Side-chain replacements in an antibody Fv against a MarR family protein

The starting design is an antibody Fv whose heavy chain (HC) and light chain (LC) both rest against a largely helical patch of a MarR family protein from Actinomyces massiliensis. The target sequence may be just one domain of that protein. All structures and outcomes here come from prediction, and no affinity has been measured.

Target sequence: MTTAQFTAMAALANGERTQAEVAVAIAVDPRNIGATVKQLVAVGWVQTRRHPEDARARLLSLTPEGQAWWSALQPTLRTERERFFQALTPKELSTLEDLLGRLESFHAGGSTNARDVEELDI

Starting design: VH: EVQLVESGGGLVQPGGSLRLSCAASGFTVEDYHMHWVRQAPGKGLEWIGEIIPDVDFINVHEKFKDRFTISVDKAKNSAYLQMNSLRAEDTAVYYCTRRGPVDYIGNYFDVWGQGTLVTVSS VL: DIQLTQSPSSLSASVGDRVTITCRASESLSIPSLNFLQWYQQKPGKAPKLLIYATDKLESGVPSRFSGSGSGTDFTLTISSLQPEDFATYYCQQKNLNATFGQGTKLEIK

Computed backbone of the complex, before any changes:
């Protein structure tokens, strides 16, 4: 399973989404999302249907097999995340999460501001 | 009532070309994953490739991809296998089959045609 | 591709016998709670017929004397009491992106 396939399945784990929404959620080149979706459909983990209100849009969801696959991975992924972060105390990890969240909110919610500040370069 | 019927087999010389047809009835080929599988005389089953019309996906096995192509004609509710540069080892019965509904787990082939014989002989 | 190796390549048995056929995969076909191997029956001059999907799930209309089991790389098809119509060749199959079949097991009447 590729990183793009994994990330696309993660985006669908909480429900049906358009292909465009999945592309945004994985923050990867949108042109590569089409190939990823096709492969996931071919292996039988993702299914598609036409959007009921927009014939140009395609809705994606996990199949029963795809959902089972995703659910079976969760214990292993949790263990690996715990091992990766072992060097940090729980307090240090909480602080890191808070700091990363603040940076993410500033750049996502203030993306125009971040560009404007950078362009002014005062 | 769900049925697949192959046609277009016959005798062909090495280096020749042949187009096999797979006519579907009782379901719409656009809604299914369509596959081609062959069987040489006295030998086992060999998967050739698939087409998933809904997502414009074609996967022909590396062994065949420079000589064989797979397509669908929506109006005729049919799938096709175009075979070029035929060799003696391509002599086989060619089956079309479909993947069963994704509601059930497994990449299984639930409906098969009767097969069409291709003989490549000089 | 994932290679599937069946054992035995052929066998002879009598009506009423219990028969087992194995399929070994070059890679695991399992995740917890799910196993992804299919079994087909093929009679001479006929197309293959699906018997079992997802390792142990019986296709509609298939007699209950057929059963499947296994996990990881090792899978088994069992016929609990062989009938005259069961003399055929049996294939295992898997698909991730590419599908592969085992080489087949020919079951003959003794």
């Amino acid at each position: 399973m590729t990183t793009a396939q994994f990330t696309a399945m993660a985006a669908l784990a909480n429900g049906e989404r358009t292909q465009a929404e999945v592309a945004v959620a994985i923050a990867v080149d949108p042109r590569n999302i089409g190939a990823t979706v096709k492969q996931l459909v071919a292996v039988g983990w993702v299914q598609t249907r036409r959007h009921p209100e927009d014939a140009r849009a395609r809705l994606l969801s996990l199949t029963p097999e795809g959902q089972a696959w995703w659910s079976a991975l969760q214990p292993t992924l949790r263990t690996e995340r715990e091992r990766f972060f072992q060097a940090l105390t729980p307090k240090e990890l909480s602080t890191l999460e808070d700091l990363l969240g603040r940076l993410e909110s500033f750049h996502a919610g203030g993306s125009t501001n971040a560009r404007d500040v950078e362009e002014l370069d005062i | 009532e769900v049925q697949l019927v192959e046609s277009g087999g016959g005798l062909v010389q090495p280096g020749g070309s042949l187009r096999l047809s797979c006519a579907a009835s009782g379901f719409t080929v656009e809604d299914y994953h369509m596959h081609w599988v062959r069987q040489a005389p006295g030998k086992g089953l060999e998967w050739i490739g698939e087409i998933i019309p809904d997502v414009d996906f074609i996967n022909v096995h590396e062994k065949f991809k420079d000589r064989f192509t797979i397509s669908v004609d929506k109006a005729k509710n049919s799938a096709y296998l175009q075979m070029n540069s035929l060799r003696a080892e391509d002599t086989a019965v060619y089956y079309c089959t479909r993947r069963g509904p994704v509601d059930y787990i497994g990449n299984y082939f639930d409906v098969w045609g009767q097969g069409t014989l291709v003989t490549v002989s000089s | 591709d994932i290679q599937l190796t069946q054992s035995p390549s052929s066998l002879s048995a009598s009506v009423g016998d219990r028969v087992t056929i194995t399929c070994r995969a070059s890679e695991s076909l399992s995740i917890p709670s799910l196993n992804f191997l299919q079994w087909y029956q093929q009679k001479p001059g006929k197309a293959p017929k699906l018997l079992i999907y997802a390792t142990d799930k019986l296709e509609s209309g298939v007699p209950s004397r057929f059963s499947g089991s296994g996990s990881g790389t090792d899978f088994t098809l069992t016929i609990s009491s062989l009938q005259p119509e069961d003399f055929a060749t049996y294939y295992c199959q898997q698909k991730n992106l590419n599908a592969t079949f085992g080489q087949g097991t020919k079951l003959e009447i003794k």

Numbering runs sequentially along each chain, without an antibody numbering scheme. Binder residues carry HC or LC, and all others belong to the target.

The second HC loop lies across the helix bearing target Lys38, Val41 and Ala42, with HC Asp54 hydrogen bonding to strand residues Thr48 and Arg58. The third HC loop runs past target Gln47, Thr63, Pro64 and Glu65. The first LC loop follows the helix from Glu65 to Ala72, and the third meets Ala42 and Val43. Each trial makes one replacement in the best design so far and is compared with that design.

1. What does HC V55N do in the second HC loop, where the valine rests against target Lys38 and Val41? Predicted affinity is far lower, and the replacement is dropped. The model can no longer place the binder reliably, so the new contacts are unknown. A likely reason is that a polar amide is a poor partner for the nonpolar surface of Val41 and the hydrocarbon stem of Lys38.

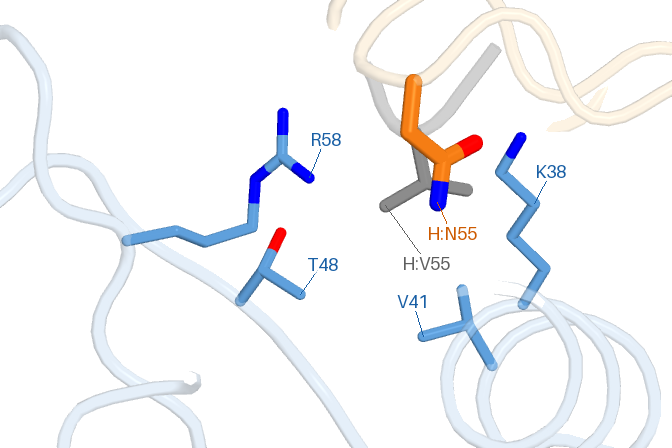
HC V55N is laid onto the earlier design's pose beside target Lys38, Val41, Thr48 and Arg58, with the old side chain gray, the new one orange and target residues blue. Dashes in these pictures mark polar contacts in a single prediction; a bond that most other predictions lack is treated as absent in the text.

2. How does LC N96K fare in the third LC loop, where the asparagine only grazes target Ala42 and Val43? It comes out behind in the prediction, so the asparagine stays. Lysine makes the same faint contact, which leaves the loss unexplained, though a charged tip probably has little to gain beside these nonpolar residues.

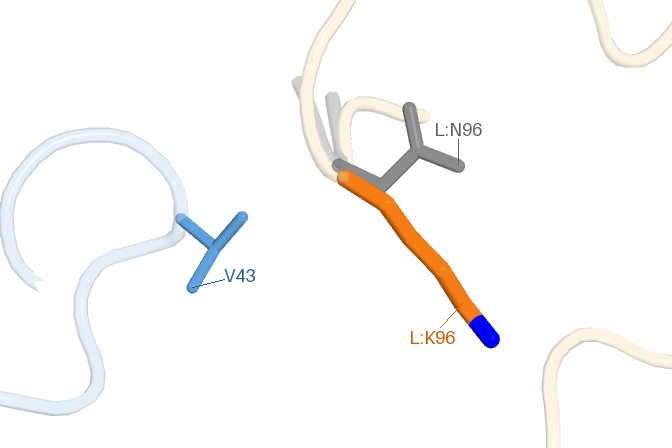
LC N96K is shown with target Val43.

3. What happens with HC G106N, at a glycine in the third HC loop whose backbone hydrogen bonds to target Glu65? Predicted binding is sharply reduced, and the glycine is retained. No dependable placement emerges for the variant. Glycine fits tight spaces and adopts backbone angles that most residues resist, so a side chain here may crowd Glu65 or distort the loop that presents the hydrogen bond.

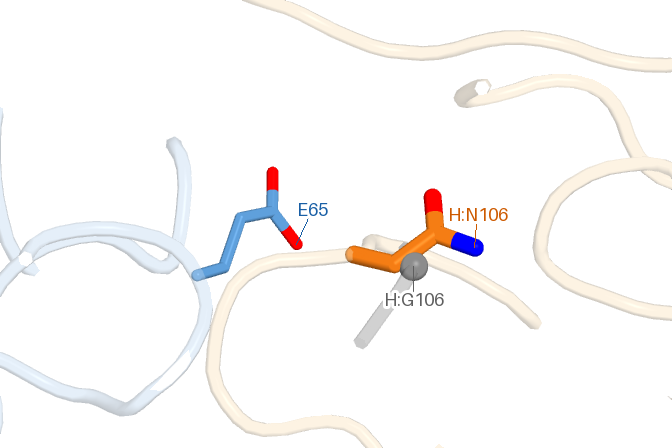
HC G106N is laid onto the earlier design's pose next to target Glu65.

4. What follows from HC V102G, which removes a side chain lying against target Gln47 and Thr63? The variant is expected to be a weaker binder and is set aside. Glycine only brushes Gln47, Thr63 and Pro64, and nearby HC Ile105 loses its contact with Glu65. The side chain seems both to cover this patch and to steady the rest of the loop.

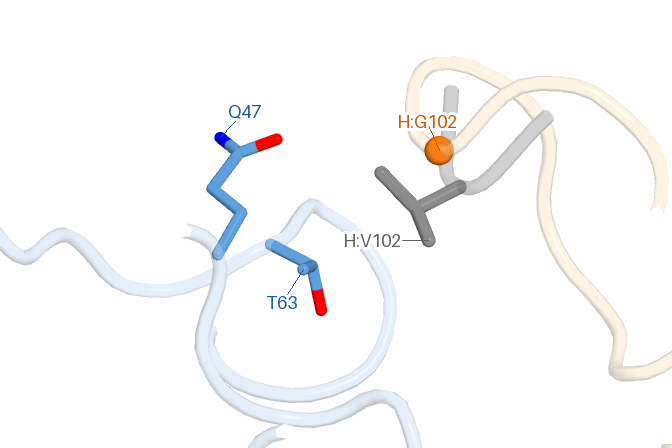
HC V102G is shown with target Gln47 and Thr63.

5. How does HC D103E perform, lengthening an acidic side chain that has only a glancing contact with target Pro64? The replacement is computed to be favorable and becomes part of the best design so far. Glutamate touches Pro64 just as lightly, so the contacts do not account for the gain. The extra methylene might suit the loop's shape or position the charge more comfortably, but that is conjecture.

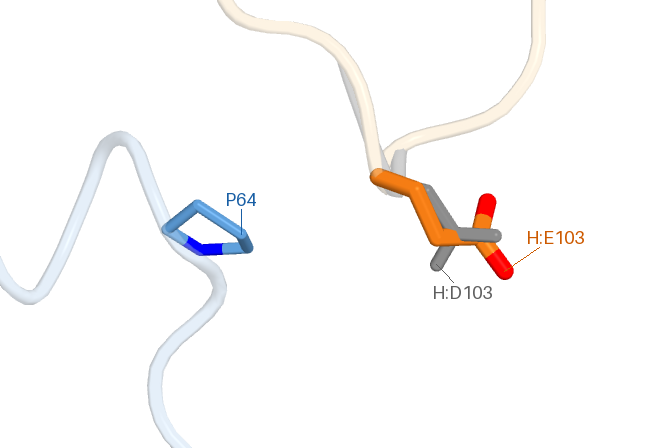
HC D103E is shown with target Pro64.

6. What is the effect of HC F57L, where the phenyl ring lies over target Lys38 and Ala42? Predicted affinity is lower, and the phenylalanine stays. Leucine still reaches both residues, so the difference probably lies in the quality of the fit. A broad, flat ring can cover a lysine stem and an alanine methyl more fully than a smaller, branched side chain can.

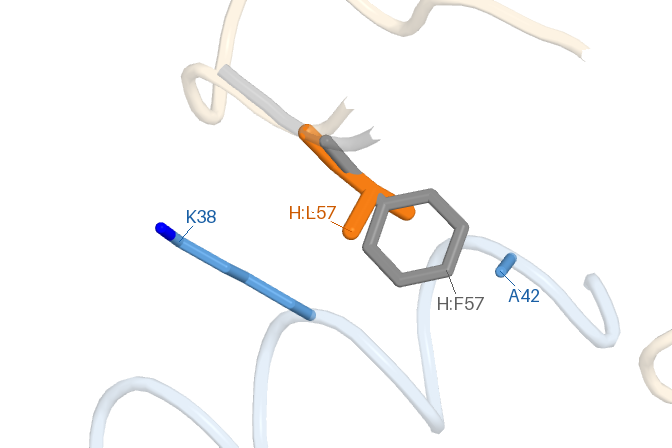
HC F57L is shown with target Lys38 and Ala42.

7. What comes of LC L97R, at a leucine that sits against target Gln39 and Val43 in the best design so far? This is computed to be strongly unfavorable and is not carried forward. The prediction fails to settle on a bound arrangement. Arginine presumably brings too much length and an unpartnered charge to a spot where leucine shields the nonpolar Val43.

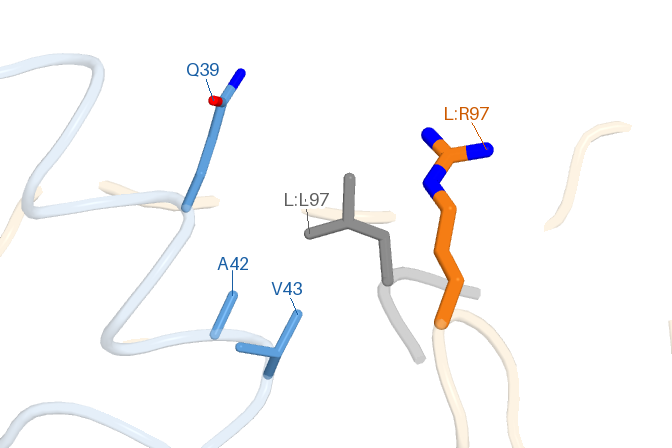
LC L97R is shown with target Gln39, Ala42 and Val43.

8. How does HC D56W turn out, given that the aspartate hydrogen bonds to target Lys38 through its backbone? The variant falls behind in the prediction and is discarded. Tryptophan merely skims Lys38 and Arg58, and the hydrogen bond is gone. A backbone bond can still depend on the side chain: the bulky ring may shift the loop, and it also removes a negative charge near these basic residues.

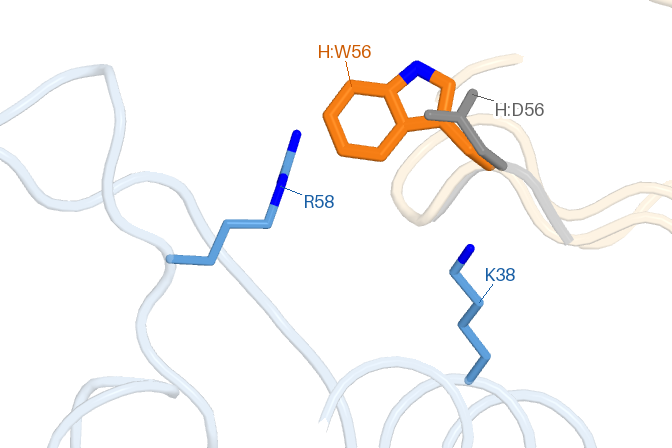
HC D56W is shown with target Lys38 and Arg58.

9. What about HC F57Y, which adds a hydroxyl to the ring covering target Lys38 and Ala42? Predicted binding is essentially unchanged, so the best design so far keeps phenylalanine. Tyrosine lies against the same residues. Taken with the leucine result, this suggests that the aromatic ring does the work and the hydroxyl is simply tolerated.

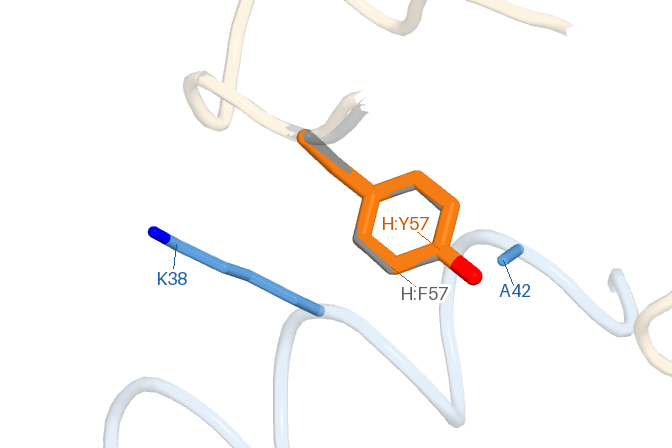
HC F57Y is shown with target Lys38 and Ala42.

10. What does HC F57P do to that same contact between the phenyl ring and target Lys38 and Ala42? The variant is expected to be a much weaker binder and is dropped. Its position on the target becomes uncertain. Proline gives up the aromatic surface, restricts the backbone and has no amide hydrogen, so it may disturb the loop as well, which would explain why it costs more than leucine.

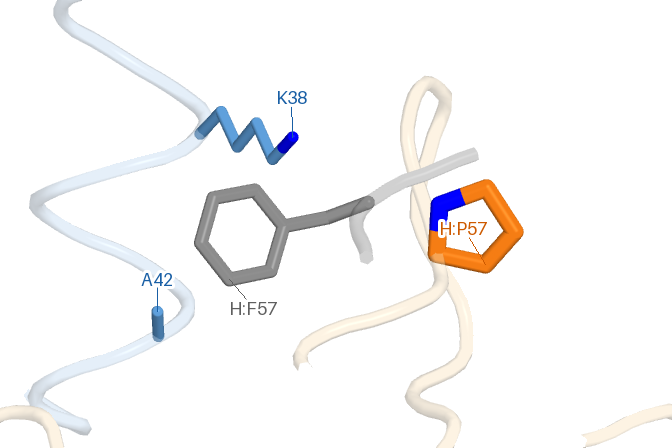
HC F57P is shown with target Lys38 and Ala42.

11. How does HC V55D fare, putting an acid in place of the valine that meets target Lys38 and Val41? It comes out far behind in the prediction, and the valine remains. As with asparagine, the model finds no trustworthy way to seat the binder. A nearby lysine does not guarantee a useful salt bridge, and both results suggest that this position needs nonpolar contact. The new charge would also sit between HC Asp54 and HC Asp56, where repulsion may add to the cost.

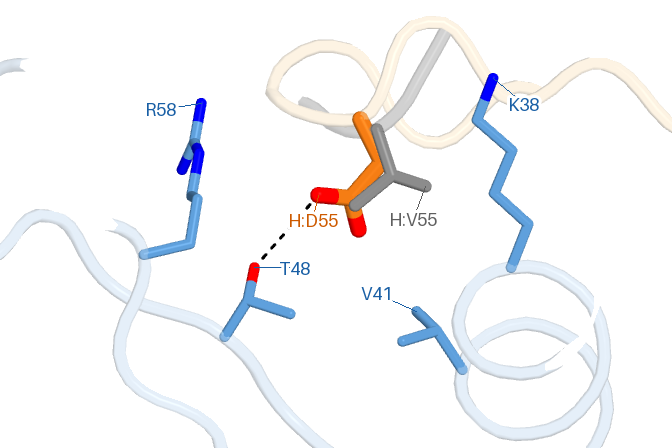
HC V55D is shown with target Lys38, Val41, Thr48 and Arg58.

12. What results from LC F36L in the first LC loop, where the ring leans on target Glu65? Predicted affinity is about the same, and the replacement is not adopted. Leucine keeps the contact with Glu65. In contrast to HC position 57, this site appears content with nonpolar bulk, whether aromatic or not.

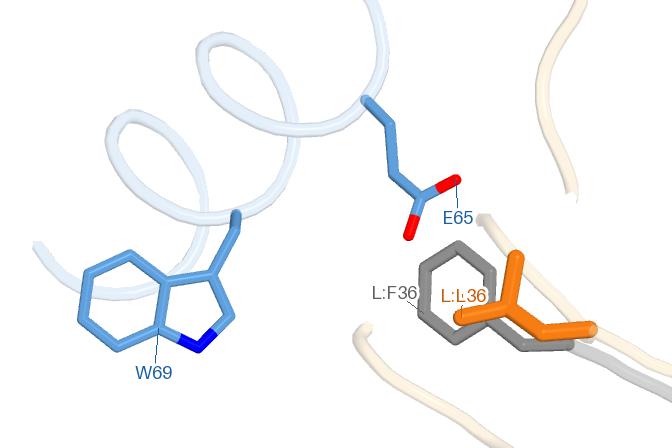
LC F36L is shown with target Glu65 and Trp69.

13. What happens with LC N96Y, at the asparagine that lightly touches target Ala42 and Val43? Predicted binding is improved, and the tyrosine joins HC Glu103 in the best design so far. The ring settles against Val43 and Trp45, probably supplying a broad nonpolar contact that neither asparagine nor lysine offers. Other contacts shift too. LC Pro32 gains a backbone hydrogen bond to Trp69 but leaves Ala72, LC Ile31 leaves Trp69, and HC Asp54 loses a salt bridge with Arg58. The gain may therefore reflect a resettling of the interface as well as the ring itself.

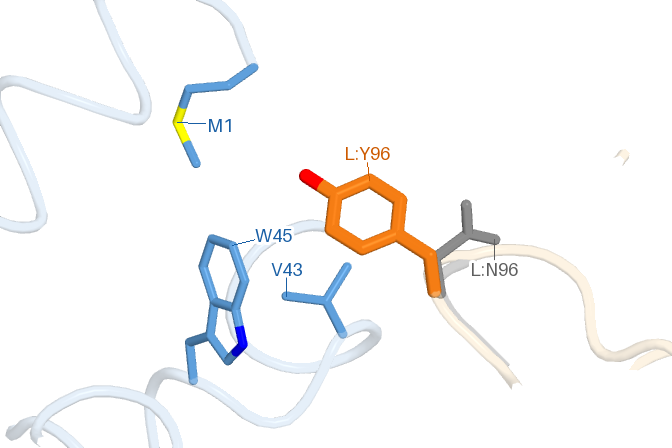
LC N96Y is shown with target Met1, Val43 and Trp45.

14. How does HC V102L do, enlarging the side chain that rests on target Gln47 and Thr63? The prediction puts it roughly level with the best design so far, which keeps valine. Leucine holds the contact with Thr63 but not with Gln47. Considering the loss with glycine, the position seems to need some nonpolar bulk, with no benefit from this extra length.

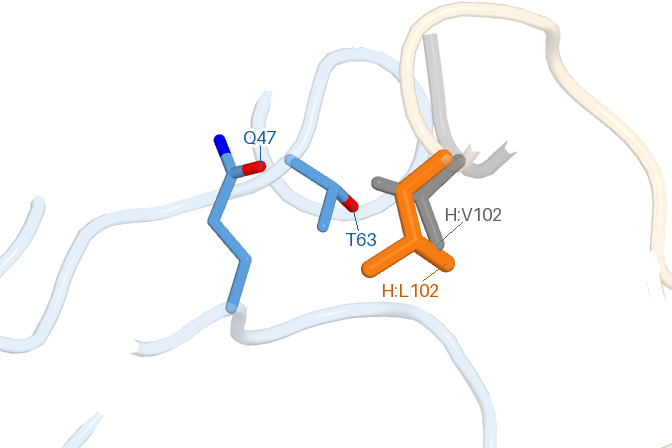
HC V102L is shown with target Gln47 and Thr63.

15. What is the result of HC R99V, at an arginine near the base of the third HC loop that forms a salt bridge with target Glu65? Predicted affinity is much lower, so the arginine stays. Valine makes no persistent contact with the target. Being short and uncharged, it probably leaves the Glu65 carboxylate in the interface without its countercharge.

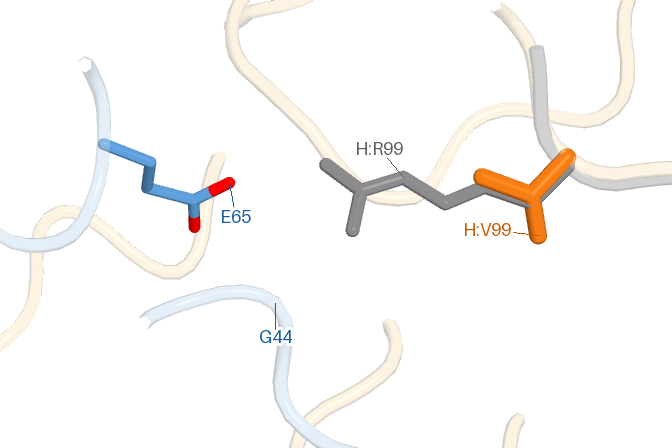
HC R99V is shown with target Gly44 and Glu65.

The best design overall carries HC D103E and LC N96Y. It is expected to be a much stronger binder than the starting design, although its modelled interface is only moderately certain.

Final design: VH: EVQLVESGGGLVQPGGSLRLSCAASGFTVEDYHMHWVRQAPGKGLEWIGEIIPDVDFINVHEKFKDRFTISVDKAKNSAYLQMNSLRAEDTAVYYCTRRGPVEYIGNYFDVWGQGTLVTVSS VL: DIQLTQSPSSLSASVGDRVTITCRASESLSIPSLNFLQWYQQKPGKAPKLLIYATDKLESGVPSRFSGSGSGTDFTLTISSLQPEDFATYYCQQKYLNATFGQGTKLEIK

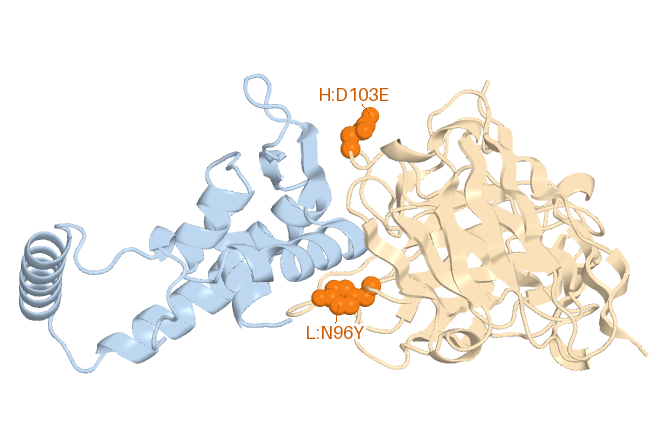
The whole final complex is shown with the target pale blue, the binder pale orange and the side chains that differ from the start as orange spheres.

Against this target, the predictions favor nonpolar cover along the helix from Lys38 to Val43. That means valine at HC 55, an aromatic ring at HC 57 and leucine at LC 97, with tyrosine at LC 96 extending the cover to Trp45. Around target Glu65, they favor arginine at HC 99 for the salt bridge and glycine at HC 106 for a close backbone approach. Valine or leucine serves at HC 102, and phenylalanine or leucine at LC 36. At the edges, they prefer aspartate to tryptophan at HC 56 and, for unclear reasons, glutamate to aspartate at HC 103.

The largest predicted losses show what to avoid: polar or charged side chains at HC 55, arginine at LC 97, proline at HC 57, asparagine in place of HC Gly106, and removal of the positive charge that partners target Glu65.